# Redesigning a minibinder for a DUF192 domain

Our target is a DUF192 domain-containing protein from Parafannyhessea umbonata.

Target sequence: MQLVHVWTRHFDFGSFEVLDSPLQKAKGLLRDSGGRQVMLRRCSSIHTLCMRYPIDIAFVKRDGSVILSERMVRPGRIVRAHGAAFVLERPGSDSPWPAANETLTMEESCS

Starting binder: NEDEEKIGGLFGFPEDVLLSGEKAKKALKKHKKRFKEAKKELKRLAKKRPANKRLADYVLRTFDAAEKWLKAQAKKQ

Co-folded model of the target and the binder:
């Protein structure tokens, strides 16, 4: 399992499980997360058509710039942001979440 | 394993169709055969062994959800 630690000067968002291949994405999105958060690599769009709960999402450029951030996205939506290199997702939460125009720092780790 | 690779290879195709920019009615017509064949293969893999069932059923649901969404959009056109 590959993890990426994501933070800014203002908040540490923790570690995200990296989902890259289609199979990794399918397996990662199927699992009952229990509060787990994920990074979908090579991704500029998502849908919530099969979701059972709201999610927080952030679309991020390769340089770490957040170009679109939506919280508590309900099931039945399709969302995209042209130019995004990856997407961050978590089950909807009141904790801080990356906001549009923030620049994220990221560090890969294996744990 | 080969079964998981086949299932994973089909994941994301419904999303590609949803995001193609094609009108819903046209997208349904254009991809009808591929959706039918993919769903048939996913059902076969789900029955082939218990280890495949959860993943194959999940991916099958993404095909069903995409079709349902496209049909609803087509009614608005």
């Amino acid at each position: 399992m590959q993890l990426v630690h994501v933070w800014t000067r203002h908040f540490d968002f923790g570690s995200f499980e990296v989902l890259d291949s289609p199979l990794q994405k399918a397996k990662g999105l199927l699992r009952d997360s229990g509060g787990r958060q994920v990074m979908l690599r090579r991704c500029s769009s998502i849908h919530t058509l099969c979701m059972r709960y709201p999610i927080d999402i952030a679309f991020v450029k390769r340089d770490g710039s957040v170009i679109l951030s939506e919280r508590m996205v309900r099931p039945g939506r399709i969302v995209r942001a042209h130019g995004a290199a990856f997407v961050l997702e978590r089950p909807g939460s009141d904790s801080p979440w990356p906001a549009a125009n923030e620049t994220l720092t990221m560090e890969e780790s294996c744990s | 394993n080969e079964d998981e690779e086949k299932i994973g290879g089909l994941f994301g195709f419904p999303e590609d169709v949803l995001l193609s920019g094609e009108k819903a009615k046209k997208a349904l017509k254009k991809h009808k055969k591929r959706f039918k064949e993919a769903k048939k293969e996913l059902k076969r893999l789900a029955k082939k062994r218990p280890a495949n069932k959860r993943l194959a059923d999940y991916v099958l649901r993404t095909f069903d959800a995409a079709e349902k969404w496209l049909k609803a959009q087509a009614k608005k056109q």

Every structure and every verdict on binding here comes from a prediction, not a measurement.

## L19F and A51E

We begin in the binder's first helix, where L19 lies against target S45 and R80 and makes a backbone hydrogen bond to R80. A51, in the third helix, has no steady partner. The model suggests that L19F with A51E leaves affinity far lower than before. The mutant has no reliable placement on the target, so we cannot say which change is responsible.

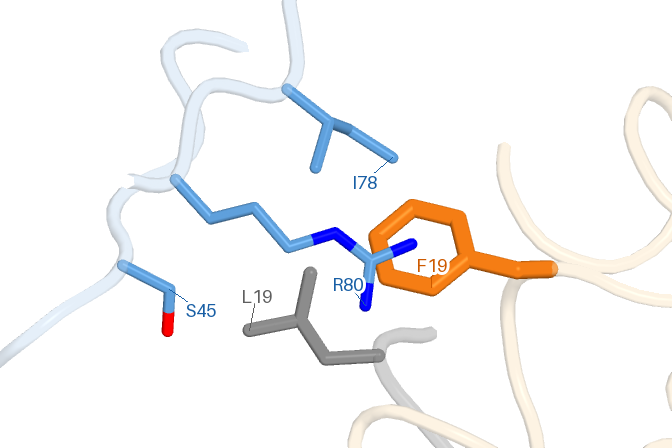
L19F, overlaid on the earlier pose near target S45, I78 and R80, with the old side chain gray, the new one orange and target residues blue. Dashes in these pictures mark polar contacts in a single prediction; the description keeps to bonds found in a majority of the models.

## L18Y and Y58S

Binder L18 rests on target H47 and I78, while Y58 covers target A26, L29 and L30. Taken together, L18Y and Y58S appear to strongly disfavor binding in the prediction. No trustworthy complex emerges. Serine would leave a hydrophobic patch bare, and tyrosine may be too bulky at 18; either could be enough.

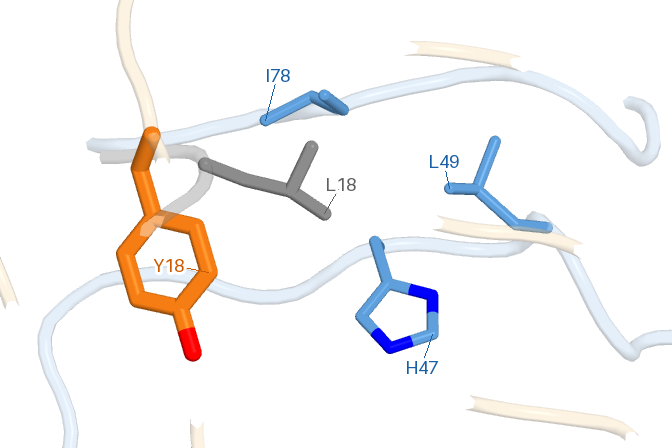
L18Y, overlaid on the earlier pose beside target H47, L49 and I78.

## E15R and V59F

Binder E15 leans on target H47, and V59 only grazes target A26. With E15R and V59F, binding is expected to fall sharply relative to the incumbent, our best design so far. The model cannot settle on a pose. Both side chains grow and one reverses its charge, so crowding and electrostatics are both possible causes.

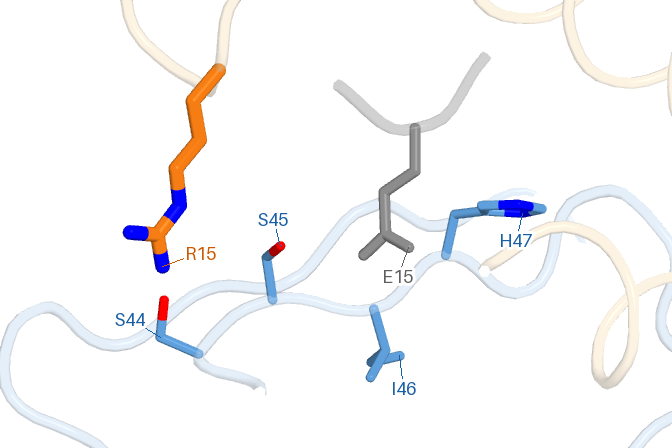
E15R, overlaid on the earlier pose alongside target S44, S45, I46 and H47.

## E15T and L55V

Now the binder's E15, the neighbor of target H47, changes along with L55, which sits against target A26 and K27. Introduced into the binder, E15T and L55V give a predicted affinity that is severely compromised. The docking is uncertain. Threonine and valine are short and beta-branched, so they may both reach less far and suit a helix less well.

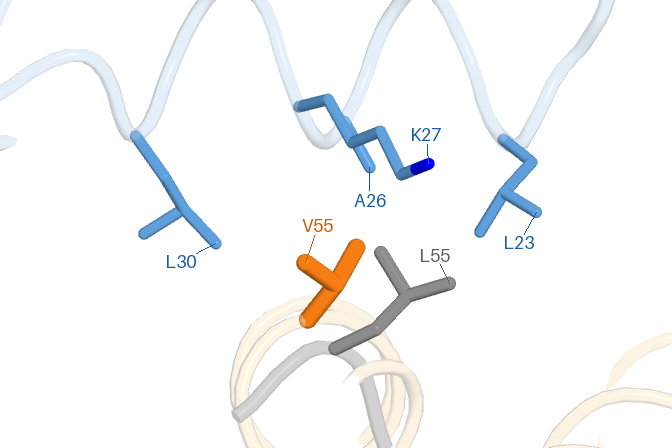
L55V with target L23, A26, K27 and L30.

## E4L and L55W

Binder E4 touches target L23 and forms a salt bridge with K27, a lysine that binder L55 also contacts, along with A26. For E4L with L55W, the prediction is a large loss of affinity. Again we get no dependable structure. Leucine cannot make the salt bridge, and tryptophan may not fit the space at 55.

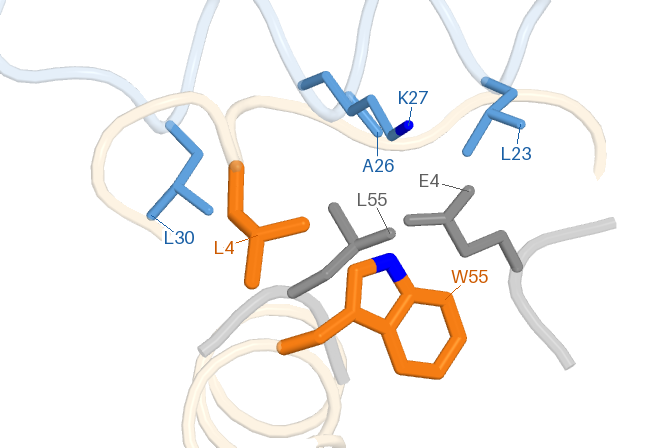
L55W and E4L, overlaid on the earlier pose near target L23, A26, K27 and L30.

## F11Y and W69F

Next come two of the binder's aromatics: F11 lies across target K25, A26 and L29, and W69 meets target L49 and I78. According to the prediction, the F11Y, W69F mutant binds worse than the incumbent. F69 keeps both partners, while Y11 picks up P22 and loses L29. Perhaps the hydroxyl steers the ring away from that leucine, though the smaller ring at 69 may also cost something.

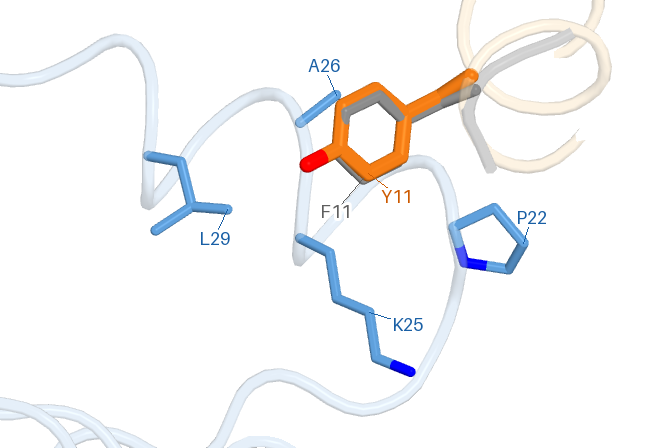
F11Y with target P22, K25, A26 and L29.

## E4D and L19M

These changes look conservative. Binder E4 contacts target L23 and pairs with K27, and L19 adjoins target S45 and R80. The model suggests that E4D with L19M leaves affinity much lower than before. It offers no credible pose, and so no contacts to explain the drop. Aspartate's shorter reach and methionine's flexibility are only guesses.

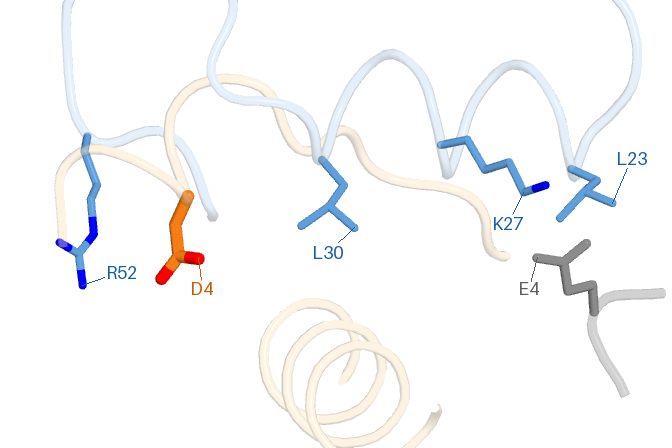
E4D, overlaid on the earlier pose near target L23, K27, L30 and R52.

## E15N and L19F

Binder E15 touches target H47 without a hydrogen bond, and L19 sits by target S45 and R80. As a pair, E15N and L19F appear to favor binding in the model, and we carry both forward.

N15 hydrogen-bonds to H47. F19 spreads over target S45, I46, H47 and I78 and keeps the backbone bond to R80, while binder L18 gains target L49. A broad ring beside a short polar partner plausibly suits this strand surface, though we cannot divide the credit. L19F fared badly with A51E, so its companion evidently matters.

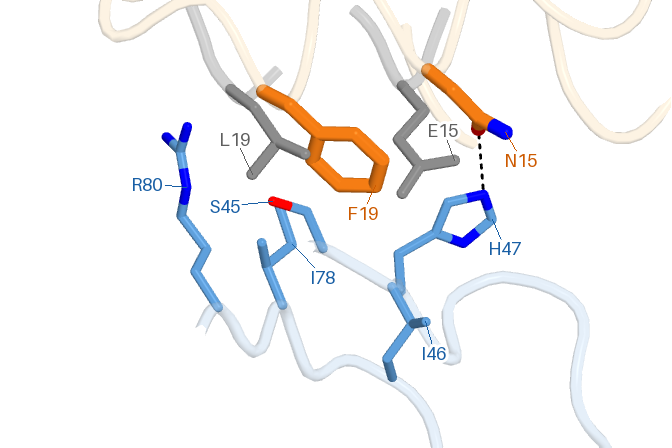
L19F and E15N with target S45, I46, H47, I78 and R80.

## G12A and P14V

Neither G12 nor P14, both in the binder's first helix, has a steady contact with the target. Once we make G12A and P14V, binding is expected to increase relative to the incumbent, and this mutant takes its place.

A12 now touches target P22, V14 still has no lasting partner, and binder T62 lets go of target C50. Glycine and proline both tend to destabilize helices, so the gain may come from a steadier helix as well as the new contact.

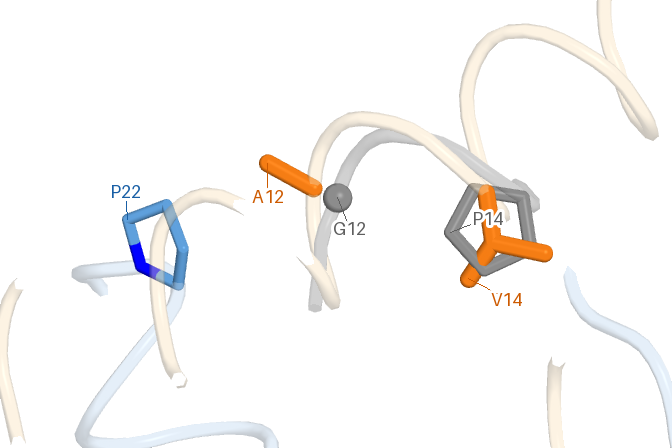
G12A and P14V with target P22.

## R54E and R61F

In the binder's third helix, R54 rests against target L30, and R61 only brushes target L30 and C50. R54E and R61F give a predicted affinity that is essentially conserved, so the incumbent stays. E54 still touches L30, and both F61 and T62 reach C50. That a charge reversal passes suggests that position 54 contributes mainly through its carbon chain.

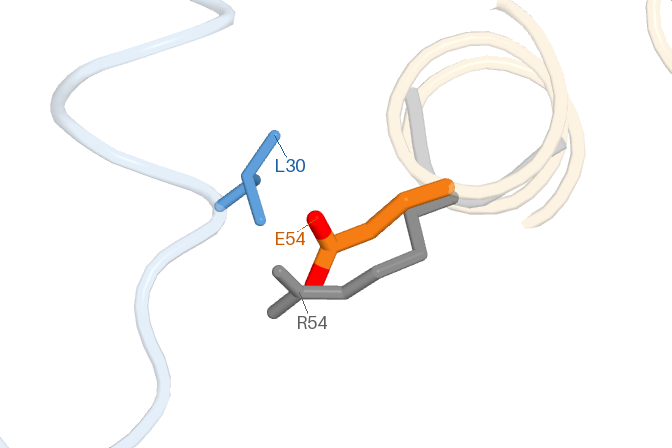
R54E with target L30.

## E4A and F11V

Here we shrink binder E4, which meets target L23 and K27, and F11, which spans target K25, A26 and L29. For E4A with F11V, the forecast is a steep loss of affinity. A4 keeps L23 without the salt bridge, and V11 reaches only P22 and A26. Binder Y58 also slips off A26 and L29 and gains C50. The smaller side chains seem to loosen the whole grip on this target helix.

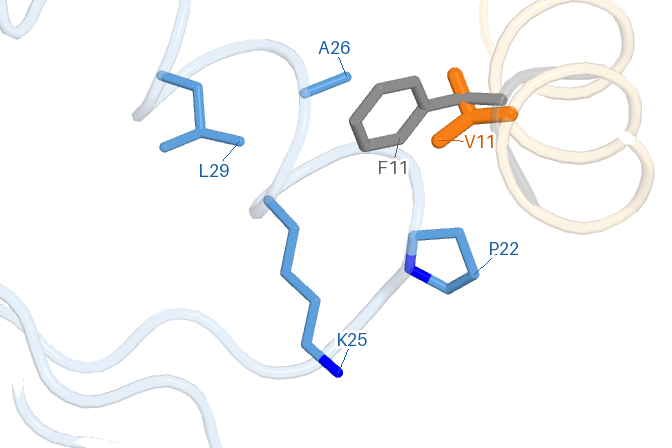
F11V with target P22, K25, A26 and L29.

## F11Y and F19L

Binder F11 contacts target K25, A26 and L29, and F19 covers target S45, I46, H47 and I78. According to the prediction, the F11Y, F19L mutant binds less well than the incumbent. Y11 again misses L29, and L19 gives up H47, although its backbone bonds to R80. Binder R61 also comes near the like charge of target R52. Thinner packing at both sites is a likely cause.

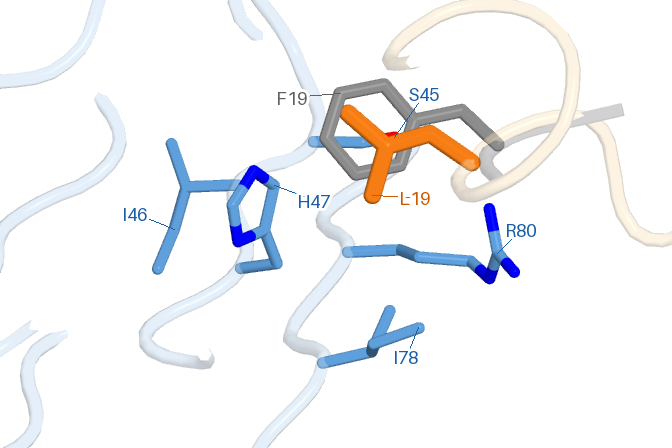
F19L with target S45, I46, H47, I78 and R80.

## F19H and L55F

Binder F19 lies over target S45 through H47 and I78, and L55 fits against target A26 and K27. The model suggests that F19H with L55F leaves affinity far below the incumbent's. H19 hydrogen-bonds to S45 but loses I78. F55 keeps only K27, and binder Y58 loses L29. The new polar bond apparently cannot repay the lost hydrophobic contacts.

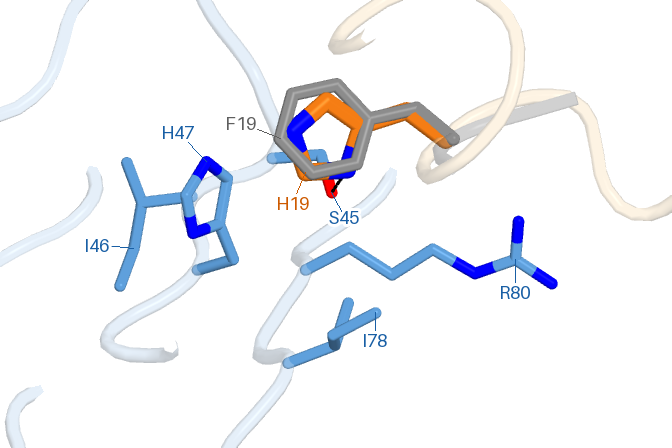
F19H with target S45, I46, H47, I78 and R80.

## E4M and R61Q

Binder E4 touches target L23 and salt-bridges to K27, while R61 skims target L30 and C50. Together, E4M and R61Q appear roughly binding-neutral in the model, and we keep the incumbent. M4 holds L23 and Q61 touches C50. The salt bridge is gone, so it seems dispensable here, unless the new packing makes up for it.

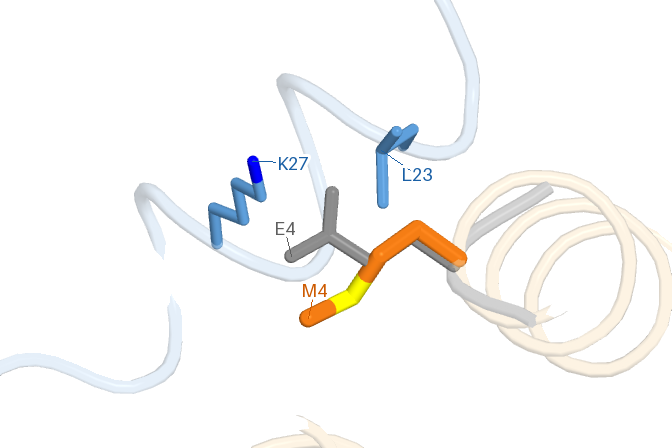
E4M with target L23 and K27.

## L18D and R61V

In the incumbent, L18 nestles among target H47, L49 and I78, whereas R61 makes only glancing contact with L30 and C50. With L18D and R61V, binding is expected to decrease greatly. No convincing pose survives. Because position 61 has accepted other side chains, suspicion falls on aspartate, which would bring a charge into a largely hydrophobic site.

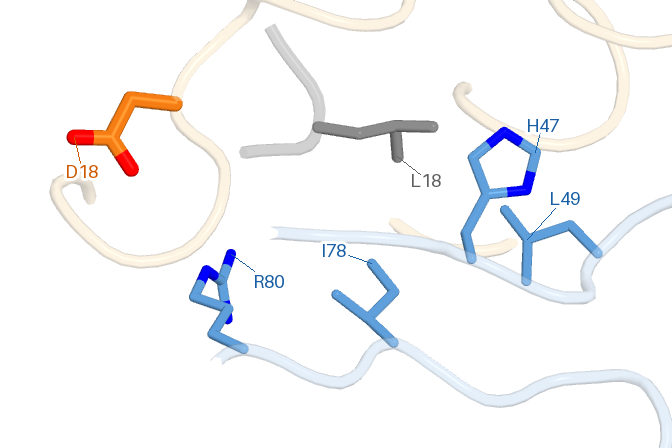
L18D, overlaid on the earlier pose near target H47, L49, I78 and R80.

## F11V and F19Y

We return to the binder's F11, on target K25, A26 and L29, and F19, on target S45, I46, H47 and I78. F11V and F19Y give a predicted affinity that is compromised.

Y19 keeps all those partners, bonds to the backbone of H47 and uses its own backbone to bond to R80. Binder R54 adds a hydrogen bond to the backbone of target L30. V11, however, trades K25 and L29 for P22, which makes it the likelier liability.

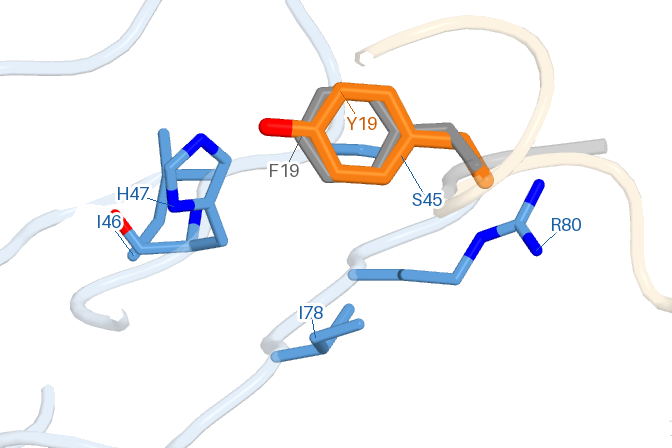
F19Y with target S45, I46, H47, I78 and R80.

## F19L and L55Y

Binder F19 bridges target S45, I46, H47 and I78, and L55 abuts target A26 and K27. For F19L with L55Y, the prediction is a major loss of affinity.

L19 keeps S45 and I46 and makes the backbone bond to R80, but both it and binder L18 lose I78. Y55 exchanges A26 for L30, and binder T62 regains C50. F19L cost less when paired with F11Y, which hints that a ring fits poorly at 55.

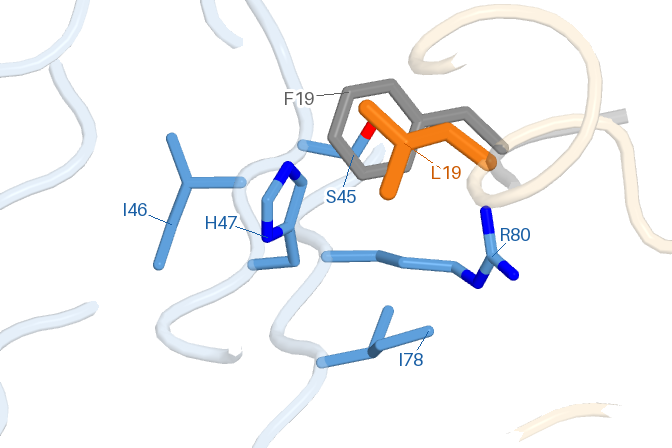
F19L with target S45, I46, H47, I78 and R80.

## F11N and F19K

Here polar residues replace binder F11, beside target K25, A26 and L29, and F19, beside target S45 through H47 and I78. According to the prediction, the F11N, F19K mutant binds worse than the incumbent. N11 retains only A26, K19 only S45, and binder Y58 loses A26. Lost hydrophobic cover probably explains the direction, but the contacts do not explain why the drop is no larger.

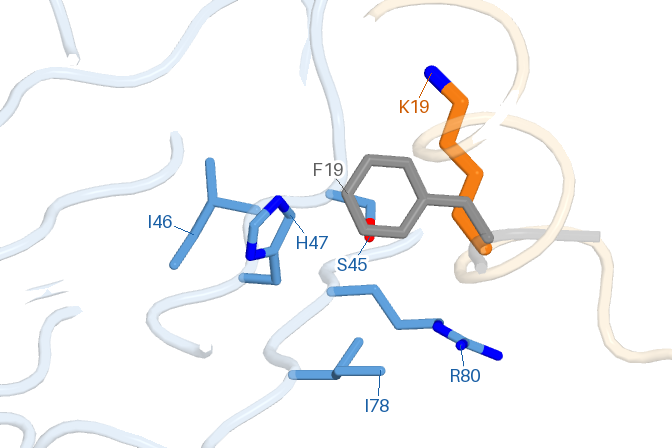
F19K with target S45, I46, H47, I78 and R80.

## What this target wants

The best design overall carries G12A, P14V, E15N and L19F. Its modelled interface is confident, and it is predicted to bind far better than the starting binder.

Final binder: NEDEEKIGGLFAFVNDVLFSGEKAKKALKKHKKRFKEAKKELKRLAKKRPANKRLADYVLRTFDAAEKWLKAQAKKQ

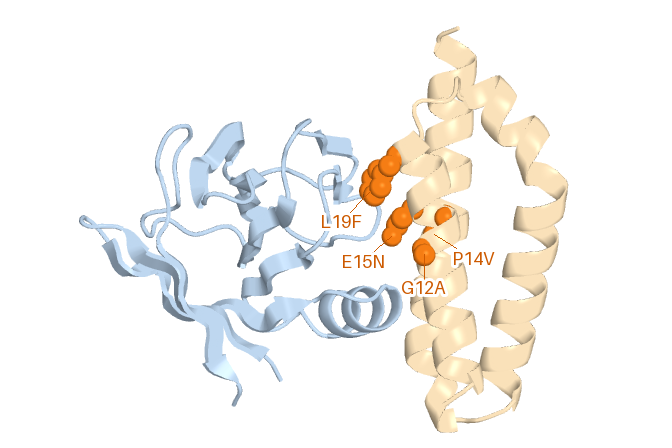
The whole final complex, with the target pale blue, the binder pale orange and the side chains that differ from the start as orange spheres.

Changes always came in pairs, so each preference is an inference. The predictions favor covering two largely hydrophobic patches. Against the target's helical stretch from P22 to L30, they favor binder F11, L55 and Y58, with a small A12 beside P22. No replacement for F11 reaches target L29, and every mutant at 55, smaller or larger, is predicted to bind far worse.

Around target S45 to L49 and I78, the predictions favor leucine at binder position 18, phenylalanine or possibly tyrosine at 19, and asparagine at 15 to hydrogen-bond with H47. Binder W69, helped by A65, covers target L49. Positions 54 and 61 look permissive, and position 4 can take methionine as well as glutamate, at least alongside R61Q.

The predictions argue against charge at 18 or 19, small or polar side chains at 11 or 58, rings at 55, and keeping the glycine and proline at 12 and 14. Above all, they favor preserving hydrophobic contact, because added hydrogen bonds do not rescue the mutants that give it up.